Target, a bacterial Trm112 family protein: MSGLNPELLEILVCPDTRRSLKLADASLVERVNQFIRSGKVTNRGGQKVTEPVDGGLTPEGSGPQLFYPIREEIPVLLVEEGISLESLKD

Starting antibody Fv: VH: EVKLVESGGGLVQPGGSLKLSCAASGINFKDDSMSWVRQTPEKRLEWVAYISQGSSSKYYPDTVKGRFTISRDNAKNSLYLQMSSLRSEDTAMYYCARLYYDKILPGFMDVWGAGTTVTVSS VL: DIQMTQSPSSLSASLGGKVTITCKASQDVKKRLAWYQHKPGKGPRLLIQYAKFLQPDIPSRFTGSGSGRDYSFSISNLEPEDIAIYYCLQDGVISTFGGGTQLEIK

Computed backbone of the complex, before any changes:
């Protein structure tokens, strides 16, 4: 298990958009980590993201594509820690 | 000792405009989401606007969408509701509310002001 | 959007008694449900969040339960200060209150 309690996942929402969150699949996590390792990720708080993540949470449904890191089985659900997936470009 | 104080209510004719203000103290305002909620004369509570910490998300129910605009000035610890094209059914007590957030579990509106009255009447 | 049906719309009960208020959602709200108390001249007061968790300084005689679409709120050992209107709230992108329950103490 990714370490997140399924009951907790059921109630998690995006701190910005308030849409329900789901676990990012492994391919998305690896894509985000590839950008992190390339030094190409700045979070919404303006901080460069330099540490790979263990997983992530993304909002369900349509709307802004956001990614909230999970590190050491703890989600980081702060607006400033979110990563805009739309901003990840070569 | 979180405190929210609404102001700017009053009597206005249909089709008119008002701007409500909410002054916050005792919190780190820039870190909190905010909402406006109104209580109608029939004692129904209706959510009317939401704004995220940095104003990147704003939501409205269909009943006020296009007529109400929520905004905030984090440097002044202030929240606003610009209301236009007012109708008699907008008559209500208007409250601002803070949504507490503990970094993992999203919070509900846990701190509210005492409200400001808006009356839309000819 | 989600509709919240709150029952009953009014209650009258004796001091020391117990009352129960229910809210039914039109769809699963995943325990994103709160209960509020509202008295004249003040803003609403958050009592319970996530269906069952009391806020600090709220007496344990207030209880909440439920899941999915069906939620209940109870006040035991009723006191005069419990006279108020009570509301459930489903919270999300669109937030929806129940219609309210006026509690009187006779």
């Amino acid at each position: 298990m990714s370490g997140l309690n399924p009951e907790l996942l059921e109630i998690l929402v995006c701190p910005d958009t308030r849409r329900s969150l789901k676990l990012a699949d492994a391919s998305l996590v690896e894509r985000v980590n590839q950008f992190i390792r390339s030094g190409k990720v700045t979070n919404r708080g303006g901080q460069k993201v330099t540490e790979p993540v263990d997983g992530g949470l993304t909002p369900e449904g349509s709307g802004p594509q956001l990614f909230y890191p999970i590190r050491e089985e703890i989600p980081v659900l702060l607006v400033e820690e979110g990563i805009s997936l739309e901003s990840l470009k070569d | 000792e979180v405190k929210l104080v609404e102001s700017g209510g009053g009597l206005v004719q249909p089709g008119g405009s008002l701007k409500l203000s909410c002054a916050a103290s005792g919190i780190n305002f820039k870190d909190d989401s905010m909402s406006w909620v109104r209580q109608t004369p029939e004692k129904r509570l209706e959510w009317v606007a939401y704004i995220s910490q940095g104003s990147s998300s704003k939501y409205y129910p269909d009943t006020v969408k296009g007529r109400f605009t929520i905004s905030r000035d984090n440097a002044k610890n202030s929240l606003y509701l610009q209301m236009s094209s007012l109708r008699s059914e907008d008559t209500a007590m208007y409250y601002c509310a803070r949504l507490y957030y503990d970094k993992i579990l999203p919070g509900f509106m846990d701190v509210w002001g005492a409200g400001t009255t808006v009356t839309v009447s000819s | 959007d989600i509709q919240m049906t709150q029952s009953p719309s009014s209650l009258s009960a004796s001091l020391g008694g117990k009352v129960t208020i229910t809210c039914k959602a039109s769809q699963d709200v995943k325990k994103r449900l709160a209960w509020y108390q509202h008295k004249p001249g003040k803003g609403p007061r958050l009592l319970i969040q996530y269906a069952k968790f009391l806020q600090p300084d709220i007496p344990s005689r207030f209880t909440g339960s439920g899941s999915g679409r069906d939620y209940s709120f109870s006040i035991s050992n009723l006191e005069p200060e419990d006279i108020a209107i009570y509301y459930c709230l489903q919270d999300g992108v669109i937030s929806t209150f129940g219609g309210g329950t006026q509690l009187e103490i006779k």

The site on the target comprised a loop from Leu12 to Arg19, a second loop from Ile74 to Leu78, the helical residues Leu8, Glu10, Ile11, Val79 and Glu80, and the loop residue Arg44. Everything said here about structures and outcomes comes from computational prediction, and none of it was measured.

Antibody residues carry H: or L: for the heavy or light chain and are numbered sequentially along each; target residues have no prefix. Each step was made on the best design so far, the template, and compared with it.

## Step 1: H:106 and L:92

Changing H:Pro106 to Glu in CDR-H3 and L:Gly92 to Asn in CDR-L3 was disfavored by the calculation. Neither this variant nor the starting design could be placed reliably on the target, so there were no contacts to explain the result. Both changes were dropped.

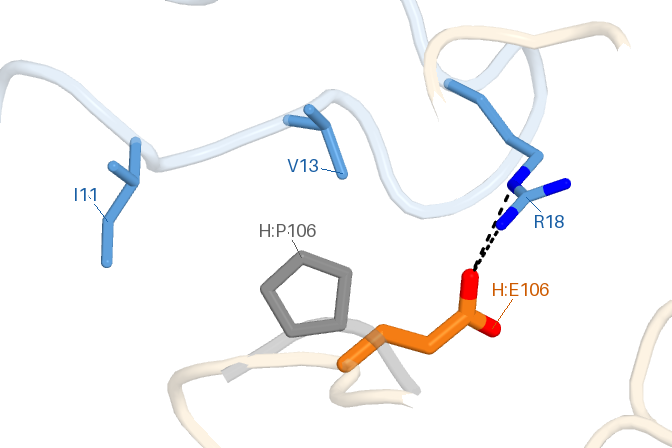
H:Pro106 to Glu near Ile11, Val13 and Arg18, with the old side chain gray, the new one orange and target residues blue. In every panel, a dashed line is a polar contact in that particular model; the text follows the consensus of the predictions, so the two can differ.

## Step 2: H:106

H:Pro106 to Val gave a better predicted binder and became the template. The antibody now took up a defined position, with H:Val106 against Val13 and Pro15. A small branched hydrocarbon suits such a nonpolar patch, and release from the backbone constraint of proline may also have helped the loop settle.

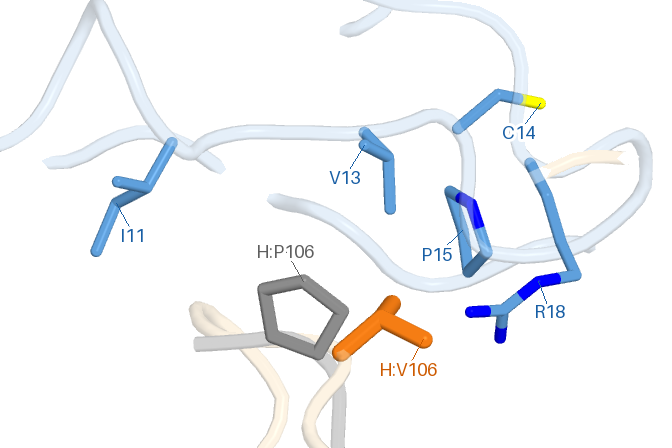
H:Pro106 to Val with Ile11, Val13, Cys14, Pro15 and Arg18.

## Step 3: H:53

H:Gln53 to Pro, in CDR-H2, left the score about level and was not kept. The glutamine had rested on Val79, whereas proline only grazed Pro15. The Val79 contact apparently contributed little, or something offset its loss.

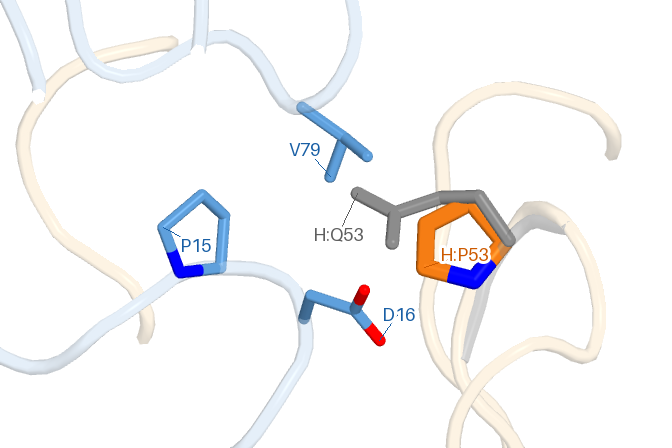
H:Gln53 to Pro beside Pro15, Asp16 and Val79.

## Step 4: H:59

The calculation was indifferent to H:Tyr59 to Phe, also in CDR-H2, and the tyrosine stayed. Removing the hydroxyl cost a hydrogen bond to the Thr17 backbone, but the ring still lay against that residue, and H:Ser57 gained a backbone hydrogen bond to Asp16. The hydroxyl seemed dispensable, perhaps because one bond made up for the other.

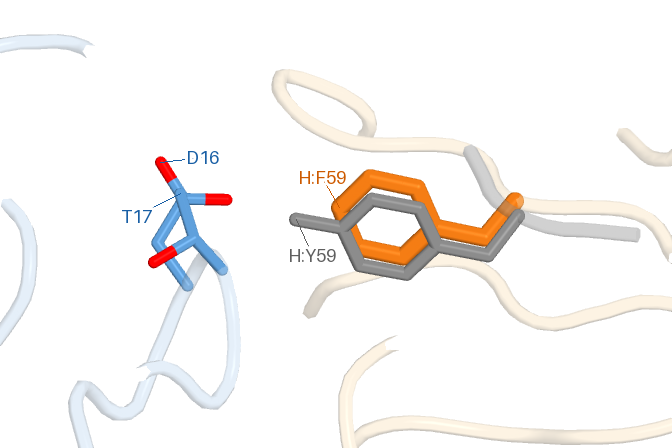
H:Tyr59 to Phe next to Asp16 and Thr17.

## Step 5: H:99 and H:101

H:Leu99 to Tyr and H:Tyr101 to Asn, both in CDR-H3, were together far superior by the score and entered the template. Leucine had scarcely reached Arg18, but tyrosine packed against it, as aromatic rings often do with arginine. At H:101, asparagine gave up the old ring's contacts with Pro15 and Leu78 while keeping a hydrogen bond to the Leu77 backbone. Nearby, H:Ile104 came to rest on Ile74. Better cover for Arg18 and a less bulky partner for Leu77 were both plausible causes, and their shares could not be separated.

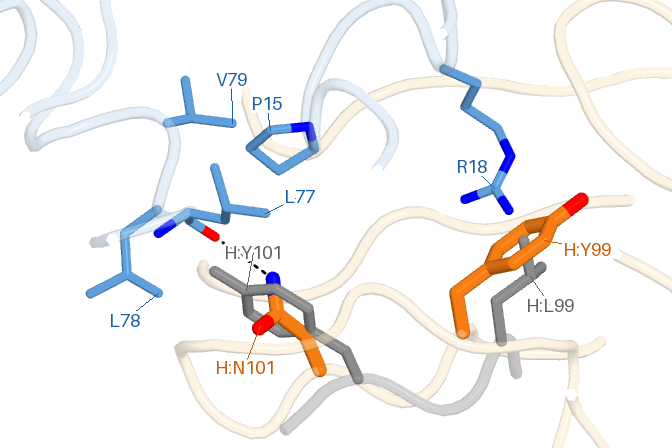
H:Leu99 to Tyr and H:Tyr101 to Asn among Pro15, Arg18, Leu77, Leu78 and Val79.

## Step 6: H:99 and H:106

Combining H:Tyr99 to Phe with H:Val106 to Pro produced a much poorer predicted binder, and the template stood. Phenylalanine still lay against Arg18, while proline contacted Val13 and Leu77 instead of Val13 and Pro15. Elsewhere the interface looked improved: H:Tyr50 bonded to the Pro15 backbone, H:Lys103 met Val76, and L:Arg32 left the like-charged Arg18 and bonded to Ser20. The contacts therefore explained the drop poorly. The missing hydroxyl, the lost packing on Pro15 or a stiffer loop could each have mattered.

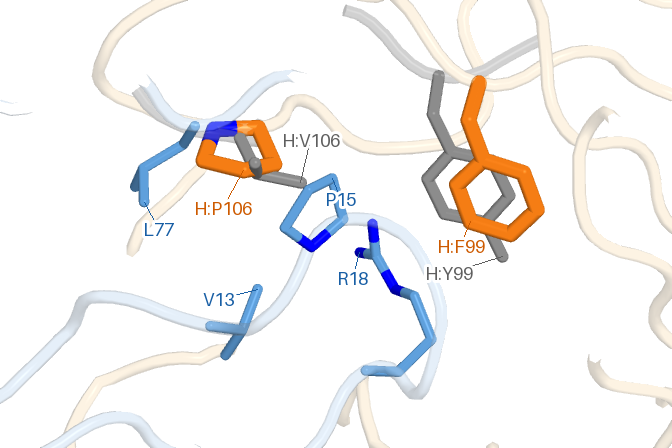
H:Tyr99 to Phe and H:Val106 to Pro with Val13, Pro15, Arg18 and Leu77.

## Step 7: H:56 and H:107

H:Ser56 to His in CDR-H2, paired with H:Gly107 to Gln in CDR-H3, was inferior by the score and was discarded. Serine had hydrogen-bonded to both Asp16 and Arg44; histidine leaned on both but bonded only to Arg44. The glycine's backbone hydrogen bond to Arg18 disappeared, and glutamine found no lasting partner. H:Ile104 also came off Ile74, and L:Lys30 off Glu10. One or both larger side chains probably disturbed a close polar fit.

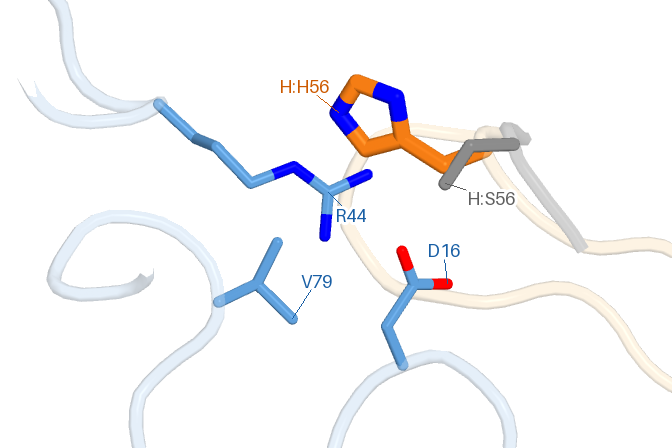
H:Ser56 to His near Asp16, Arg44 and Val79.

## Step 8: H:101 and L:32

H:Asn101 to Phe with L:Arg32 to Leu, in CDR-L1, was strongly disfavored by the calculation, and neither was retained. Each removed a hydrogen bond to the target's main chain, at Leu77 and Ile11 respectively. Phenylalanine settled on Leu78, and leucine on Val13 and Arg18. The whole antibody shifted: CDR-H2 picked up contacts from Leu78 to Glu80, while H:Tyr50 and H:Ser52 lost their bonds to Asp16. The two polar side chains may have helped hold the Fv in register.

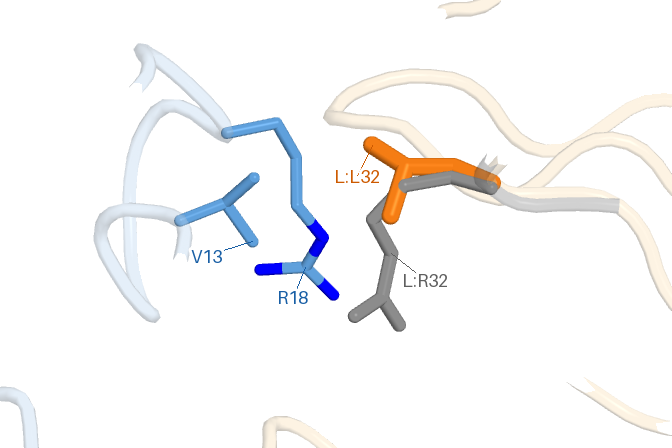
L:Arg32 to Leu beside Val13 and Arg18, with the old binder superimposed on the new pose.

## Step 9: H:99 and H:101

H:Tyr99 to Gly and H:Asn101 to Val made a far poorer predicted binder, so the template was unchanged. Glycine had no side chain to lay against Arg18, and valine brushed Leu77 without a polar group to bond to it. A new hydrogen bond from H:Tyr50 to the Pro15 backbone evidently did not compensate for loosening the hold on both target loops.

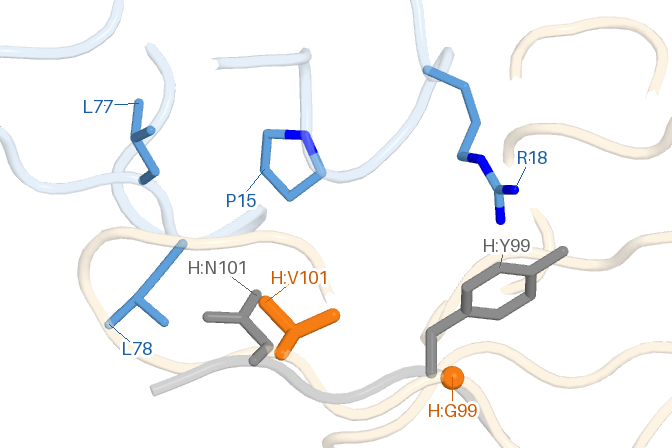
H:Tyr99 to Gly and H:Asn101 to Val with Pro15, Arg18, Leu77 and Leu78.

## Step 10: H:101 and H:106

With H:Asn101 to Glu and H:Val106 to Pro, the design was markedly inferior by the score and was set aside. Glutamate lay against Leu78 without bonding to Leu77, which would make sense if the backbone there needed a donor, something a carboxylate lacks. Proline kept Val13 but again lost Pro15, and L:Arg32 let go of Ile11. Either change could have been responsible.

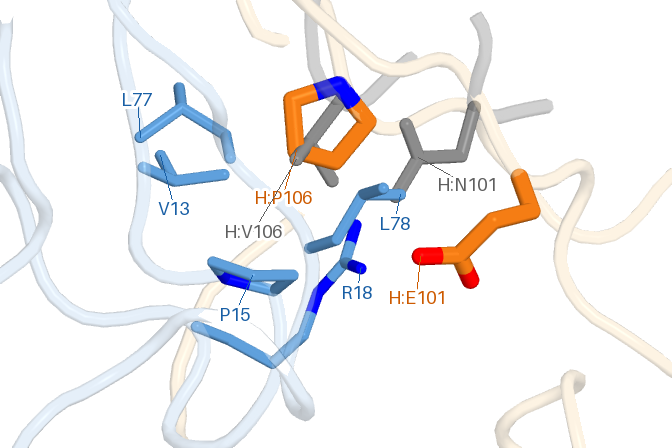
H:Asn101 to Glu and H:Val106 to Pro among Val13, Pro15, Arg18, Leu77 and Leu78.

## Step 11: H:106

H:Val106 to Leu was heavily disfavored by the calculation, and valine remained. Leucine touched the same Val13 and Pro15, and the only other difference was that L:Asp28 no longer sat near the like-charged Glu10, so the contacts did not account for the loss. Shape was the likeliest reason: leucine is longer and branches farther from the backbone, and hydrophobicity alone was apparently not enough.

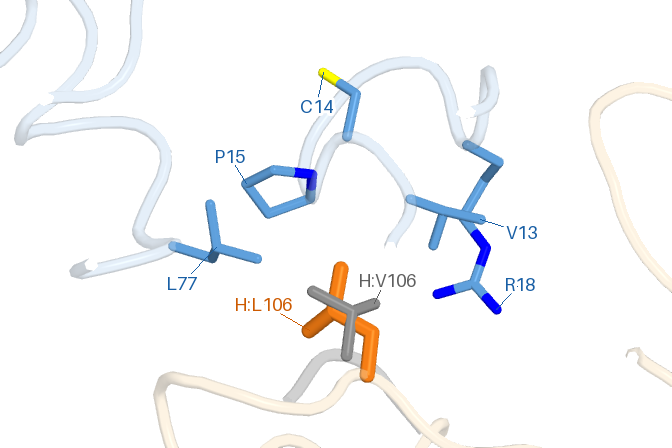
H:Val106 to Leu with Val13, Cys14, Pro15, Arg18 and Leu77.

## Step 12: H:101 and H:103

H:Asn101 to Ile plus H:Lys103 to Leu yielded a poorer predicted binder and was not carried forward. Leucine did what lysine had done, pairing main chain to main chain with Leu77 and resting on Leu78. Isoleucine, however, lost the asparagine's hydrogen bond and only skimmed those two leucines, while H:Ile104 left Ile74. This pointed to H:101, although the change was not tested alone.

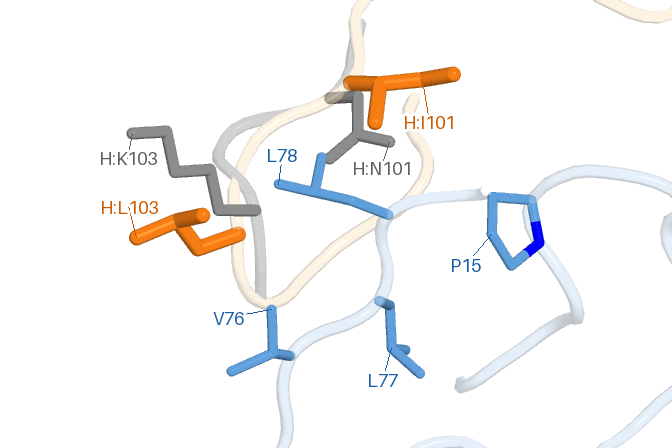
H:Asn101 to Ile and H:Lys103 to Leu near Pro15, Val76, Leu77 and Leu78.

## Step 13: H:107

On its own, H:Gly107 to Leu was far inferior by the score, and glycine was kept. The backbone hydrogen bond to Arg18 gave way to a glancing contact. As in step 7, H:Ile104 parted from Ile74 and L:Lys30 from Glu10. The same losses with two chemically different replacements suggested that a bulky side chain here displaced the loop and its light-chain neighbors.

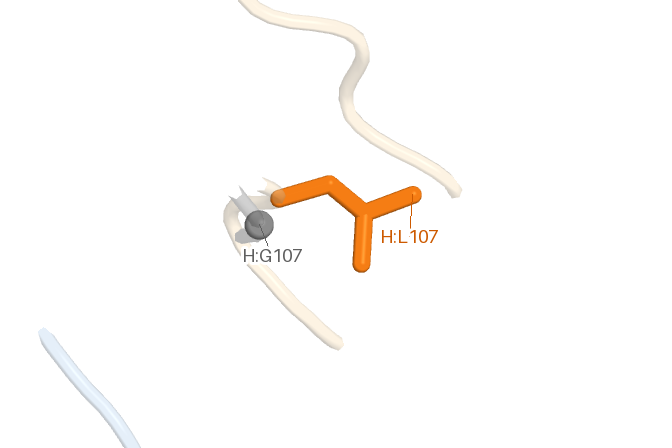
H:Gly107 to Leu, with no target residue near enough to be drawn.

## Step 14: L:32 and L:92

L:Arg32 to Ile together with L:Gly92 to Val was sharply disfavored by the calculation, and both were dropped. Arginine had bonded to the Ile11 backbone and lain across Ile11 and Val13, whereas isoleucine made only marginal contact with Glu10 and Val13. Valine at L:92 added just a light touch on Ser20, and L:Lys30 lost Glu10. The arginine's reach and hydrogen bond seemed worth its proximity to Arg18, though replacing the glycine may have carried its own cost.

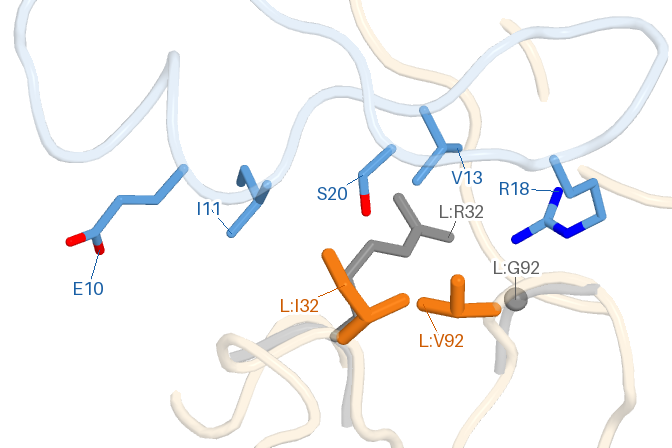
L:Arg32 to Ile and L:Gly92 to Val with Glu10, Ile11, Val13, Arg18 and Ser20.

## Step 15: H:31 and L:53

H:Asp31 to Lys in CDR-H1 and L:Phe53 to Thr in CDR-L2 were favored by the calculation, and both joined the template. Aspartate had held a negative charge close to Glu80, and lysine turned that repulsion into a salt bridge. Neither residue at L:53 contacted the target consistently. The charge reversal was thus the likelier cause, though an indirect effect from L:53 could not be excluded.

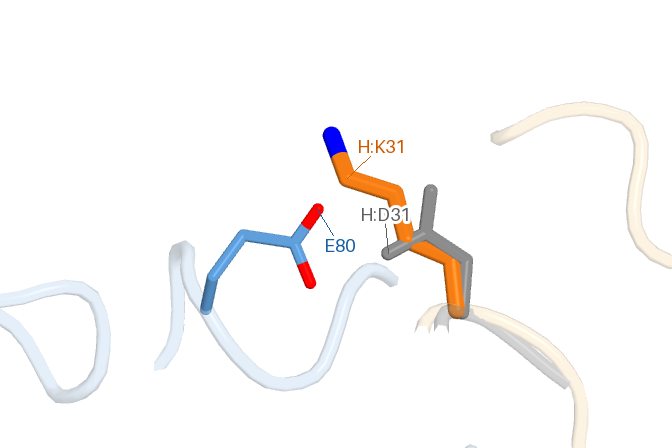
H:Asp31 to Lys beside Glu80.

## Step 16: H:101

H:Asn101 to Gln was about equal by the score, so asparagine stayed. The longer amide preserved the hydrogen bond to the Leu77 backbone, although H:Leu105 slipped off Ile11. Keeping that bond seemed to matter more than the length of the amide that made it.

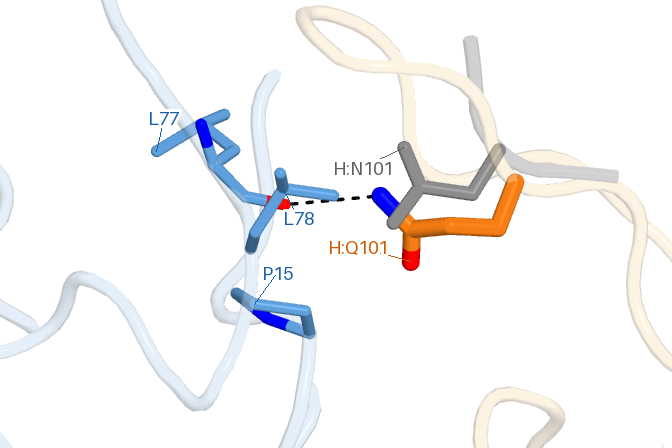
H:Asn101 to Gln near Pro15, Leu77 and Leu78.

## The resulting design

The best design overall was the template from step 15: VH: EVKLVESGGGLVQPGGSLKLSCAASGINFKKDSMSWVRQTPEKRLEWVAYISQGSSSKYYPDTVKGRFTISRDNAKNSLYLQMSSLRSEDTAMYYCARYYNDKILVGFMDVWGAGTTVTVSS VL: DIQMTQSPSSLSASLGGKVTITCKASQDVKKRLAWYQHKPGKGPRLLIQYAKTLQPDIPSRFTGSGSGRDYSFSISNLEPEDIAIYYCLQDGVISTFGGGTQLEIK

It carried H:Asp31 to Lys, H:Leu99 to Tyr, H:Tyr101 to Asn, H:Pro106 to Val and L:Phe53 to Thr. It was a far better predicted binder than the starting Fv, with a confidently modelled interface.

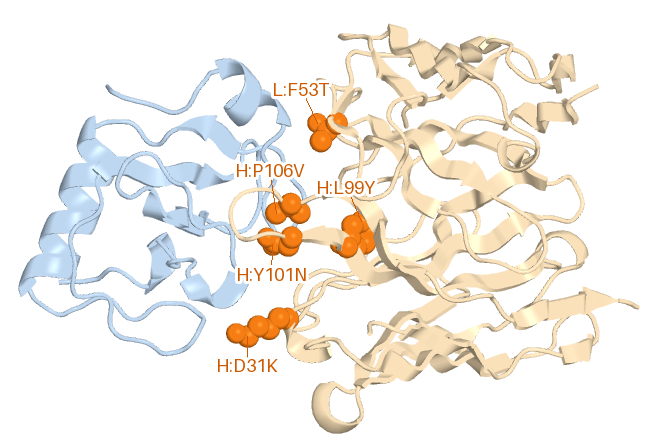
The whole final complex, with the target pale blue, the binder pale orange and the side chains that differ from the start as orange spheres.

## What the target wanted

The predictions favored a closely fitted CDR-H3 spanning both target loops. That meant valine at H:106 against Val13, Pro15 and Leu77, tyrosine at H:99 against Arg18, an amide at H:101 bonded to the Leu77 backbone, and glycine at H:107. The preferences at H:106 and H:107 rested on single changes, whereas that at H:99 came only from pairs. H:Lys103 added a main-chain bond to Leu77, and H:Leu105 covered Leu8 and Ile11.

Around this core, the favored design offered polar complements: lysine at H:31 for Glu80, small hydroxyl side chains at H:52, H:56 and H:57 for Asp16, and the long arginine at L:32 for the Ile11 backbone. H:Tyr50 and a salt bridge from L:Asp91 further enclosed Arg18, though neither was varied. H:53 and H:59 each tolerated the one substitution tried.

The predictions argued against leucine, proline or glutamate at H:106, bulk at H:107 and, less certainly, an acid facing Glu80. They also disfavored every variant that gave up the hydrogen bond from H:101 or L:32 to the target's backbone, even when new nonpolar contacts took its place.